Designing a nanobody against a response regulator receiver domain

The target is a response regulator receiver domain-containing protein from Mucilaginibacter, and the sequence shown may be just one domain of it.

Target sequence: MDQKNITSNILVIDDGEIDNIIFEKVVKRVMSNSNIDACYDAKSAIDKLMHISNTAPHLFPDYIFLDLTMPVMDGWDFLDEFRRLNIDPLKQSKIYLLSSSISIKDINRSRMNPLVFDFISKPMNRQKAEAIFEVS

Starting nanobody: QVQLVESGGGLVQAGGSLRLSCAASGSISNILASGWYRQAPGKQRELVATIYSSGKTKYADSVKGRFTISRDNAKNTVYLQMNSLKPEDTAVYYCRHRVRLRGRLGSYWGQGTQVTVSS

A model of the two together, with the target as the first chain:
Amino acid sequence: MDQKNITSNILVIDDGEIDNIIFEKVVKRVMSNSNIDACYDAKSAIDKLMHISNTAPHLFPDYIFLDLTMPVMDGWDFLDEFRRLNIDPLKQSKIYLLSSSISIKDINRSRMNPLVFDFISKPMNRQKAEAIFEVS
Amino acid sequence: QVQLVESGGGLVQAGGSLRLSCAASGSISNILASGWYRQAPGKQRELVATIYSSGKTKYADSVKGRFTISRDNAKNTVYLQMNSLKPEDTAVYYCRHRVRLRGRLGSYWGQGTQVTVSS
């Protein structure tokens, strides 16, 4: 299987700048042929996705990693708005939720949300990234 | 190793036609969408046309009614018929197959073919 020339688009949405730096470095080592972009709040992420859809559709994410805890508009609010605006009608993106803490309520809620592919604890590390992207 | 190779580009007079082809060097399974993109010098790459596995198509407004995307699933080949060409269609045209391989999402891209439309 020749996956060397596959390009994947990845968006991380997390208000923690250090968390985004860690994510980008770890994921880039596992997915070296990837485009990784970051947003630091849910509102700007929504605006960017709408803009990409109109002007640079080849950059629309294959993967979205979404922090649950963000000020003003949290990860759950992002998911509601993402669905309401019908941002990804062809379901191109796998959406992963990120959380710093273990919460049974959040895990159960994520499993009941049809937009959510999986729930991942922070920080991102090599073992988690290899499992997510199925690197063998 | 899969490589996409575009052909059918070249120089054409305004009002003319070209047919682009995109062939794969190997077998591709689980194609979710296939498409054509273009990039003029100094500009961002833009969508021209896409055809989804469902058969649904999408076109950039600037090419609707002039360009037609089609696909031969048996050959994993995607085509772009370009009619009524204008100088503003001048660009490098890239083929894309968006795929799912063992759960991993991504795209194969071709290296591009030049289309030049002279007045």

The site combines the target's N-terminal stretch, Met1 to Ser8, with the region from Pro57 to Tyr63, the segment from Leu90 to Lys94, and nearby Met31, Phe133 and Glu134. Numbering runs sequentially along each chain, without an antibody scheme. All structures and binding effects here are computed, and none has been measured in a laboratory. Each candidate makes one or two swaps in the parent, the best nanobody so far.

Problem: What happens when L105P and S107N are made together in the nanobody's CDR3 loop?

Solution: The pair is predicted to be severely damaging, and the candidate has no reliable pose. In the parent, Leu105 packs against target Asp62, Tyr63 and Lys94 while its backbone hydrogen-bonds to Ser8 and Tyr63. Binder Ser107 pairs backbone to backbone with target Thr7. Proline lacks an amide hydrogen and restricts the chain, so it may upset this arrangement, though either swap could be responsible.

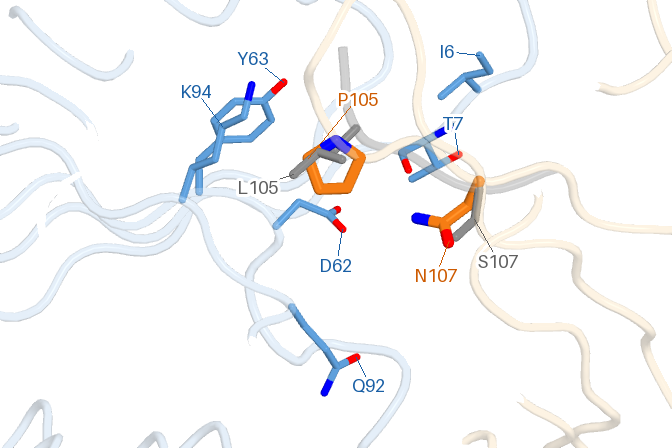
L105P and S107N are laid onto the parent's pose near target Thr7, Asp62, Tyr63 and Lys94, with old side chains gray, new ones orange and target residues blue. Only one of the repeated predictions is pictured each time, with dashes for its possible hydrogen bonds; the text counts only contacts that most of the models share.

Problem: How does the nanobody fare with K58M in CDR2 and G106A in CDR3?

Solution: It fares far worse in the prediction, with no convincing placement on the target. Binder Lys58 has no steady target contact, and Gly106 only grazes target Ile6, Thr7, Ser8 and Asp62. Even a methyl group might crowd that spot, but the effect of K58M cannot be separated out.

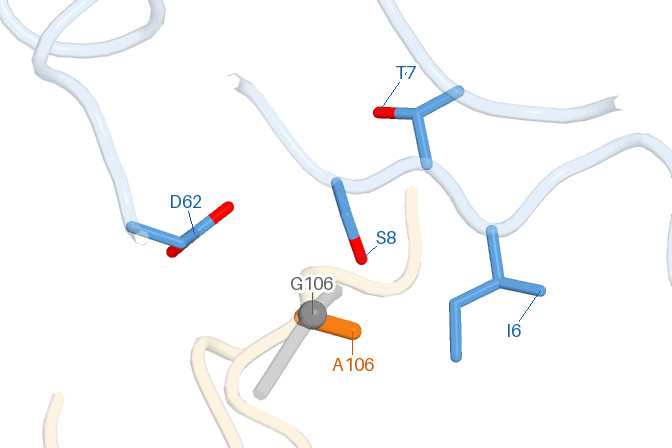
G106A is shown with target Ile6, Thr7, Ser8 and Asp62.

Problem: What is the effect of R102K with S107R, both in CDR3?

Solution: Heavy damage is predicted, and the binding pose becomes uncertain. The parent's Arg102 packs against target Met1, and lysine keeps its positive charge. The more drastic change is at binder position 107, where a long arginine may not fit beside the backbone pairing with target Thr7.

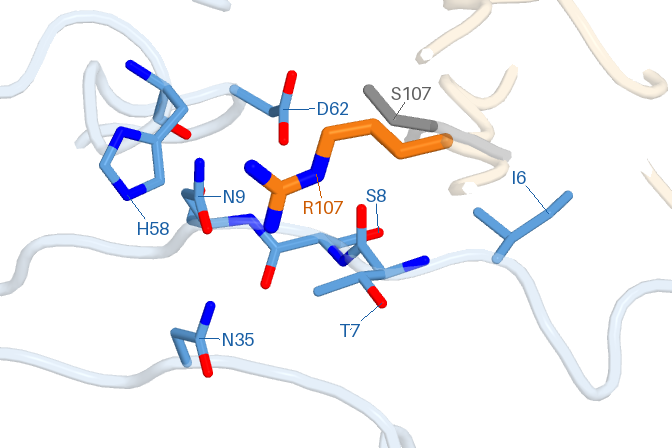
S107R is laid onto the parent's pose near target Thr7, Asn9, His58 and Asp62.

Problem: What do two tyrosines in CDR3, G103Y and L105Y, do to the interface?

Solution: Together they are predicted to be advantageous. Binder Tyr105 keeps the leucine's backbone bonds and packing partners and also reaches target Gln92. Binder Tyr103 gives up the glycine's backbone bond to target Lys94 and rests against Met1 and Gln3. The rings plausibly cover more of this largely polar surface while their hydroxyls remain compatible with water.

Elsewhere, binder Leu32 gains packing on target Gln92, and binder Arg96 packs on target His58 and bonds to its backbone. Binder Arg45 loses its contact with that histidine, and binder Tyr108 its bond to target Asp2. Both swaps are carried forward into the new parent.

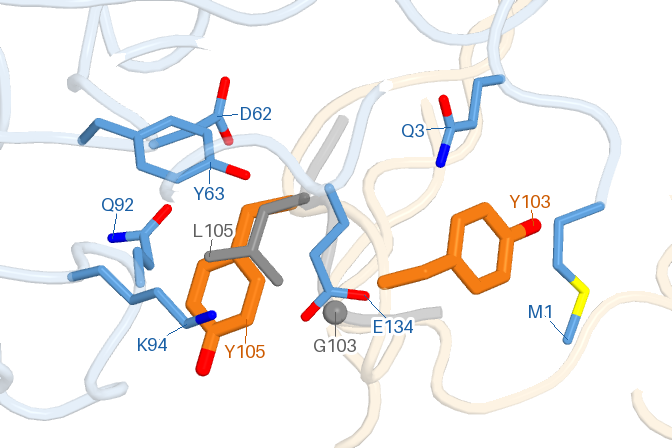
G103Y and L105Y are shown with target Met1, Gln3, Asp62, Tyr63, Gln92 and Lys94.

Problem: How does S107F, alone in CDR3, compare with this parent?

Solution: The swap is predicted to be strongly damaging, leaving no dependable pose. The parent's Ser107 holds target Thr7 through the main chain, which requires a close approach. A bulky phenyl ring probably cannot be accommodated at that distance.

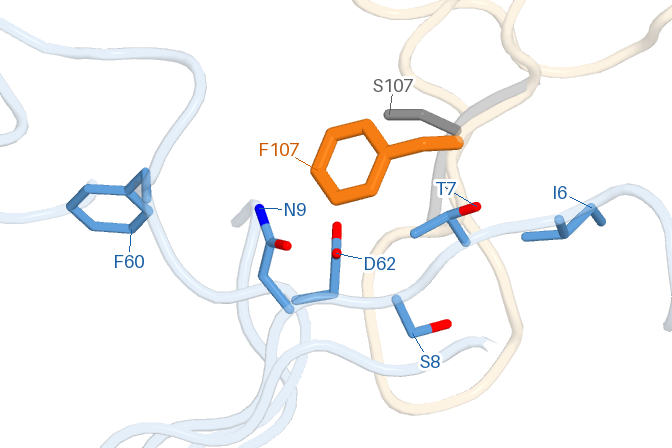
S107F is laid onto the parent's pose near target Thr7, Asn9, Phe60 and Asp62.

Problem: What follows from Y105E in CDR3?

Solution: A large loss is predicted, and the complex cannot be modelled with confidence. Binder Tyr105 lies against target Asp62, Tyr63, Gln92 and Lys94. Glutamate might pair with the lysine, but it removes the ring and brings a negative charge near the aspartate. This spot seems to prefer an uncharged packing surface.

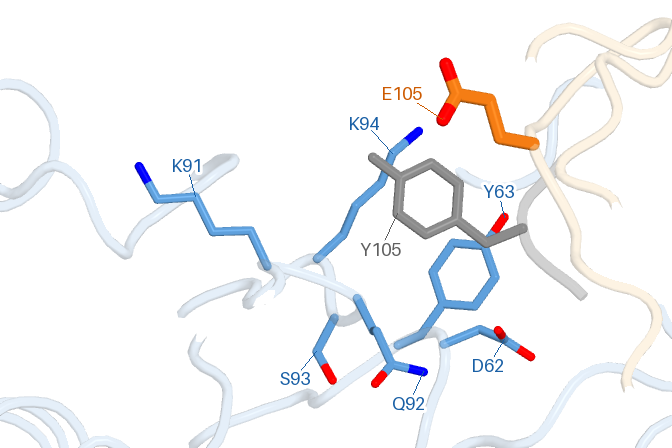
Y105E is shown with target Asp62, Tyr63, Gln92 and Lys94.

Problem: What does R98Q, near the start of CDR3, change?

Solution: It is predicted to be strongly advantageous. In the parent, Arg98 forms a salt bridge with target Asp62, hydrogen-bonds to Gln92 and the backbones of Phe60 and Pro61, and packs on Phe60 and Gln92. Binder Gln98 keeps only the hydrogen bond to target Gln92, and binder Arg96 loses its bond to the backbone of target His58.

These losses do not explain the gain. Perhaps a shorter, neutral side chain relieves crowding or costs less to bury than a charged one. R98Q joins the two tyrosines in the parent.

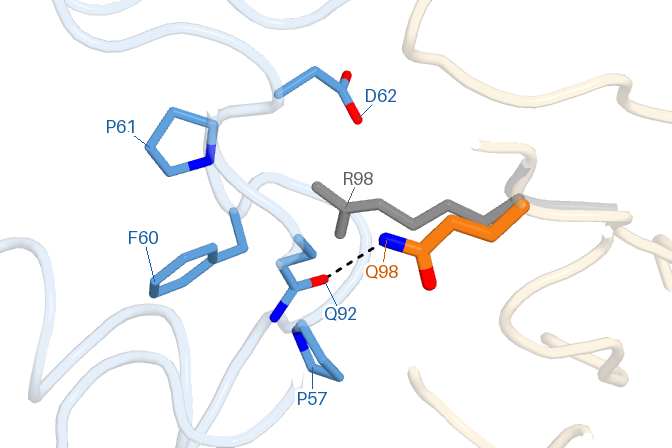
R98Q is shown with target Phe60, Pro61, Asp62 and Gln92.

Problem: What is the result of G106L in CDR3?

Solution: The prediction is severely damaging, with no trustworthy pose. The parent's Gly106 brushes target Ile6, Thr7, Ser8 and Asp62 and sits between two binder residues that make backbone bonds to the target. Leucine may need room that is unavailable, or disfavor a backbone shape that glycine adopts easily.

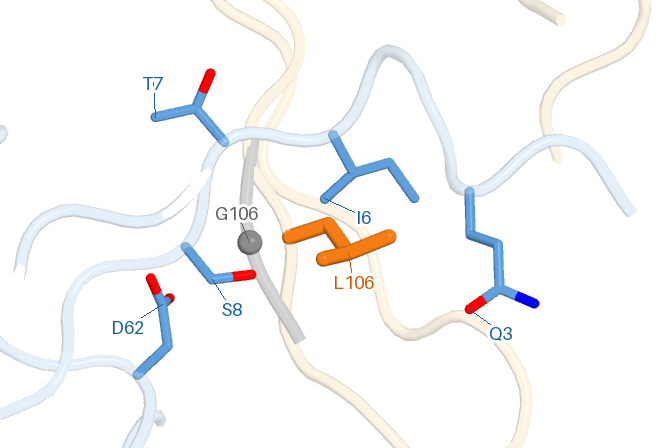
G106L is laid onto the parent's pose near target Ile6, Thr7, Ser8 and Asp62.

Problem: How do the CDR3 swaps R100I and Y103L perform together?

Solution: They are predicted to do great damage, and no clear pose emerges. The parent's Arg100 hydrogen-bonds to the backbone of target Lys91, which an isoleucine side chain cannot do. Leucine also replaces the binder ring that rests on target Met1 and Gln3. The share due to each swap is unknown.

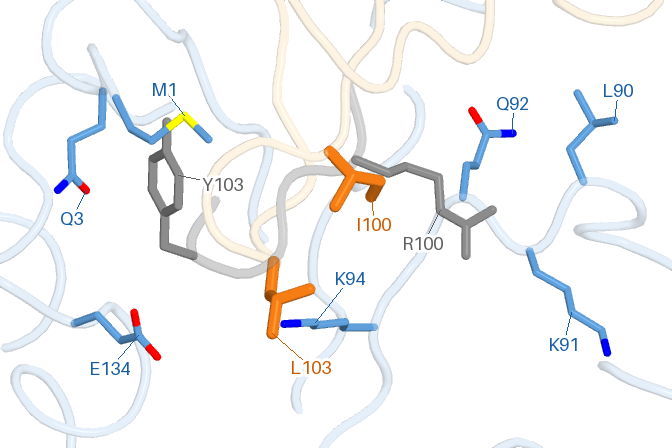
R100I and Y103L are laid onto the parent's pose near target Met1, Gln3 and Lys91.

Problem: What about R100K combined with S107D, again in CDR3?

Solution: This combination is predicted to be highly damaging and yields no reliable complex. Lysine retains the charge of binder Arg100 but may not reproduce its bond to target Lys91. Aspartate places a negative charge at the binder's backbone pairing with target Thr7, not far from target Asp62. Either could matter.

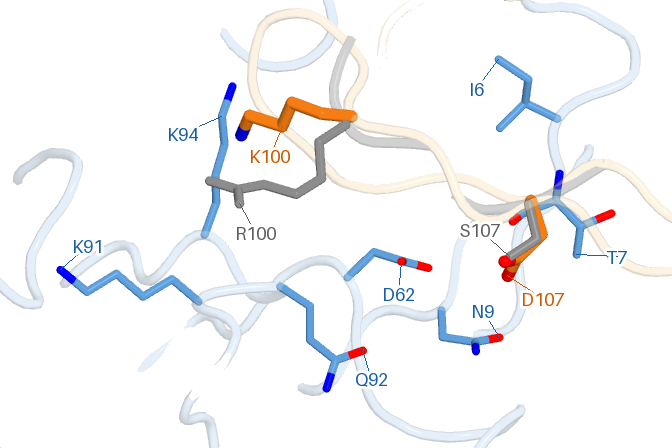
R100K and S107D are laid onto the parent's pose near target Thr7, Asp62 and Lys91.

Problem: What comes of the aromatic swaps R96Y and Y105W at the base and middle of CDR3?

Solution: The modelled outcome is far worse than the parent's, and the pose is unresolved. Binder Arg96 packs on target His58, and tyrosine changes both its shape and charge. Tryptophan may be too broad for the place binder Tyr105 occupies among target Asp62, Tyr63, Gln92 and Lys94, although it is not tested alone.

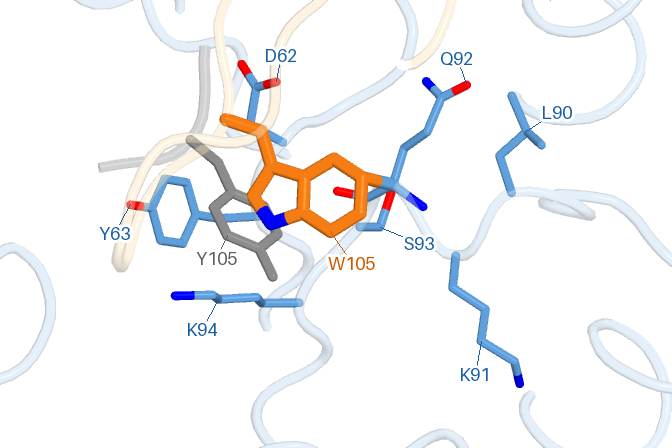
Y105W is shown with target Asp62, Tyr63, Gln92 and Lys94.

Problem: What happens with L32I in CDR1 and Y103G in CDR3?

Solution: The pair is predicted to be tolerated, with essentially no change, so the parent stays. Binder Leu32 packs on target Leu90 and Gln92, whereas isoleucine only skims Gln92. Binder Gly103 gives up the packing on target Met1 and Gln3 and lightly meets Tyr63, Phe133 and Glu134. Binder Arg104 trades a bond to the backbone of target Phe133 for one to the backbone of Gln3, and binder Tyr105 loses its packing on target Gln92.

The ring at binder position 103 therefore looks dispensable. This hints that L105Y matters more in the earlier double swap, without proving it.

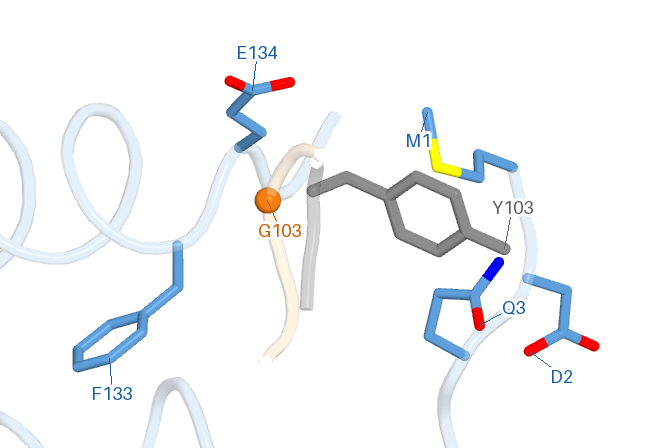
Y103G is shown with target Met1, Gln3, Phe133 and Glu134.

Problem: How does CDR3 respond to the neighboring swaps Y105P and G106K?

Solution: The predicted damage is severe, and no credible pose remains. Proline removes the ring of binder Tyr105 and may disturb its backbone bonds to target Ser8 and Tyr63. Lysine adds length and charge where binder Gly106 runs close to target Ile6 and Thr7. Both plausibly disrupt the same short segment.

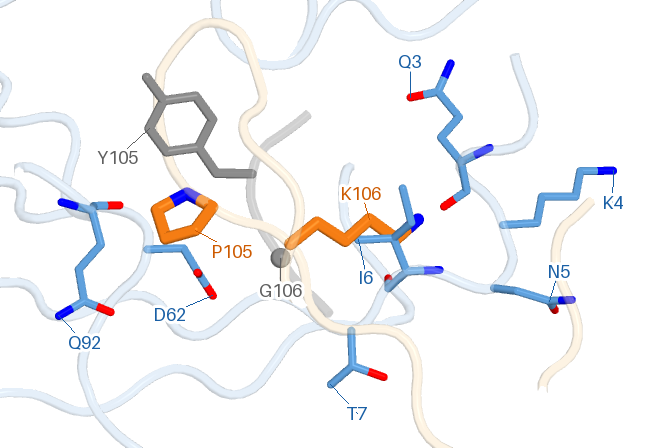
Y105P and G106K are laid onto the parent's pose near target Ile6, Thr7, Asp62 and Gln92.

Problem: What does R104W do by itself in CDR3?

Solution: It is predicted to be very damaging, with no settled position for the nanobody. The parent's Arg104 packs against target Gln3, Ile6 and Met31 and hydrogen-bonds to Gln3 and the backbone of Phe133. Arginine's flexible stem and polar tip suit this mixed surface, and a rigid indole probably cannot fill both roles.

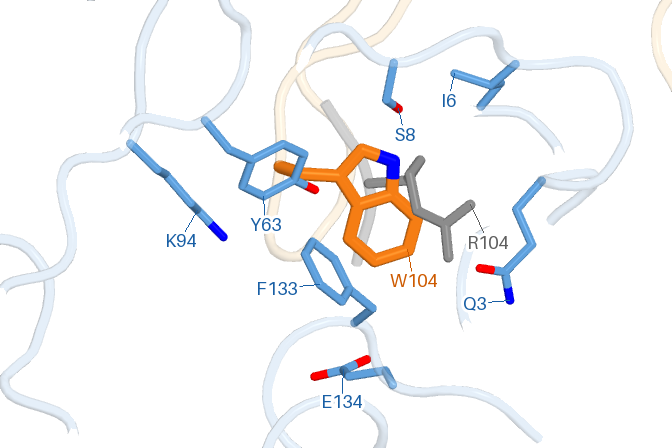
R104W is laid onto the parent's pose near target Gln3, Ile6 and Phe133.

Problem: What is the outcome of two histidines in CDR3, R102H and S107H?

Solution: The candidate is predicted to suffer a large loss and has no dependable pose. In this parent, Arg102 makes only glancing contact with target Lys94 and Glu134. Binder Ser107 still pairs with target Thr7, so a ring there is the likelier culprit, consistent with S107F.

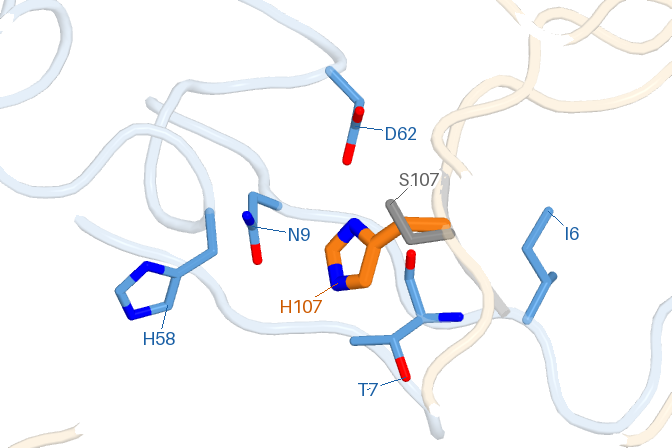
S107H is shown with target Thr7, Asn9, His58 and Asp62.

Problem: How does Y52L in CDR2 combine with Y103E in CDR3?

Solution: Together they are predicted to be markedly damaging, and the pose is left in doubt. Leucine shortens the binder side chain that packs on target Leu90. Since glycine appears acceptable at binder position 103, losing that ring is unlikely to be the whole explanation. A new negative charge near target Asp2 and Glu134 may be unfavorable, or Y52L may be responsible.

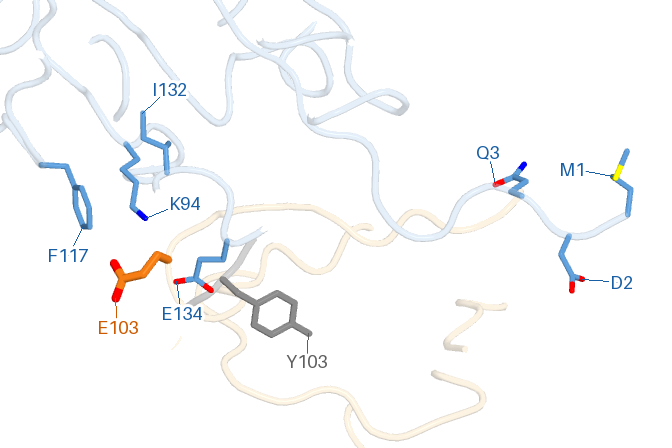
Y103E is shown with target Met1, Asp2, Gln3 and Glu134.

The best design overall carries R98Q, G103Y and L105Y. It is predicted to be far better than the starting nanobody, and its modelled interface is moderately confident.

Final nanobody: QVQLVESGGGLVQAGGSLRLSCAASGSISNILASGWYRQAPGKQRELVATIYSSGKTKYADSVKGRFTISRDNAKNTVYLQMNSLKPEDTAVYYCRHQVRLRYRYGSYWGQGTQVTVSS

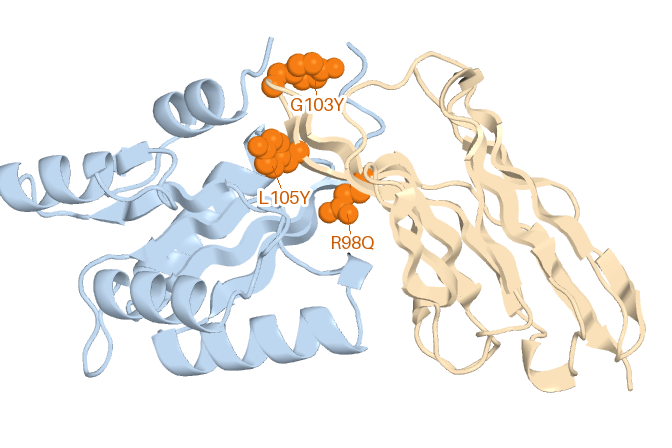
The final complex shows the target in pale blue and the nanobody in pale orange, with side chains that differ from the start as orange spheres.

For this target, the predictions favor a CDR3 whose backbone lies closely against target Thr7, Ser8 and Tyr63. In the binder, that means a flexible, hydrogen-bonding arginine at 104, an uncharged packing residue such as tyrosine at 105, glycine at 106 and a small serine at 107. Neutral glutamine is preferred to arginine at binder position 98, facing target Gln92, while position 103 appears to accept tyrosine or glycine.

Around this core, binder Gln1, Val2 and Tyr108 meet the target's N-terminal stretch, and binder Tyr37, Arg45, Arg96 and Trp109 surround target His58. Binder Leu32 and Tyr52 cover target Leu90, and binder Arg100 bonds to target Lys91. These contacts are sensible to keep, though none is tested alone. The predictions argue most directly against bulk at binder positions 106 and 107, glutamate at 105 and tryptophan at 104, with evidence from paired swaps also discouraging proline at 105.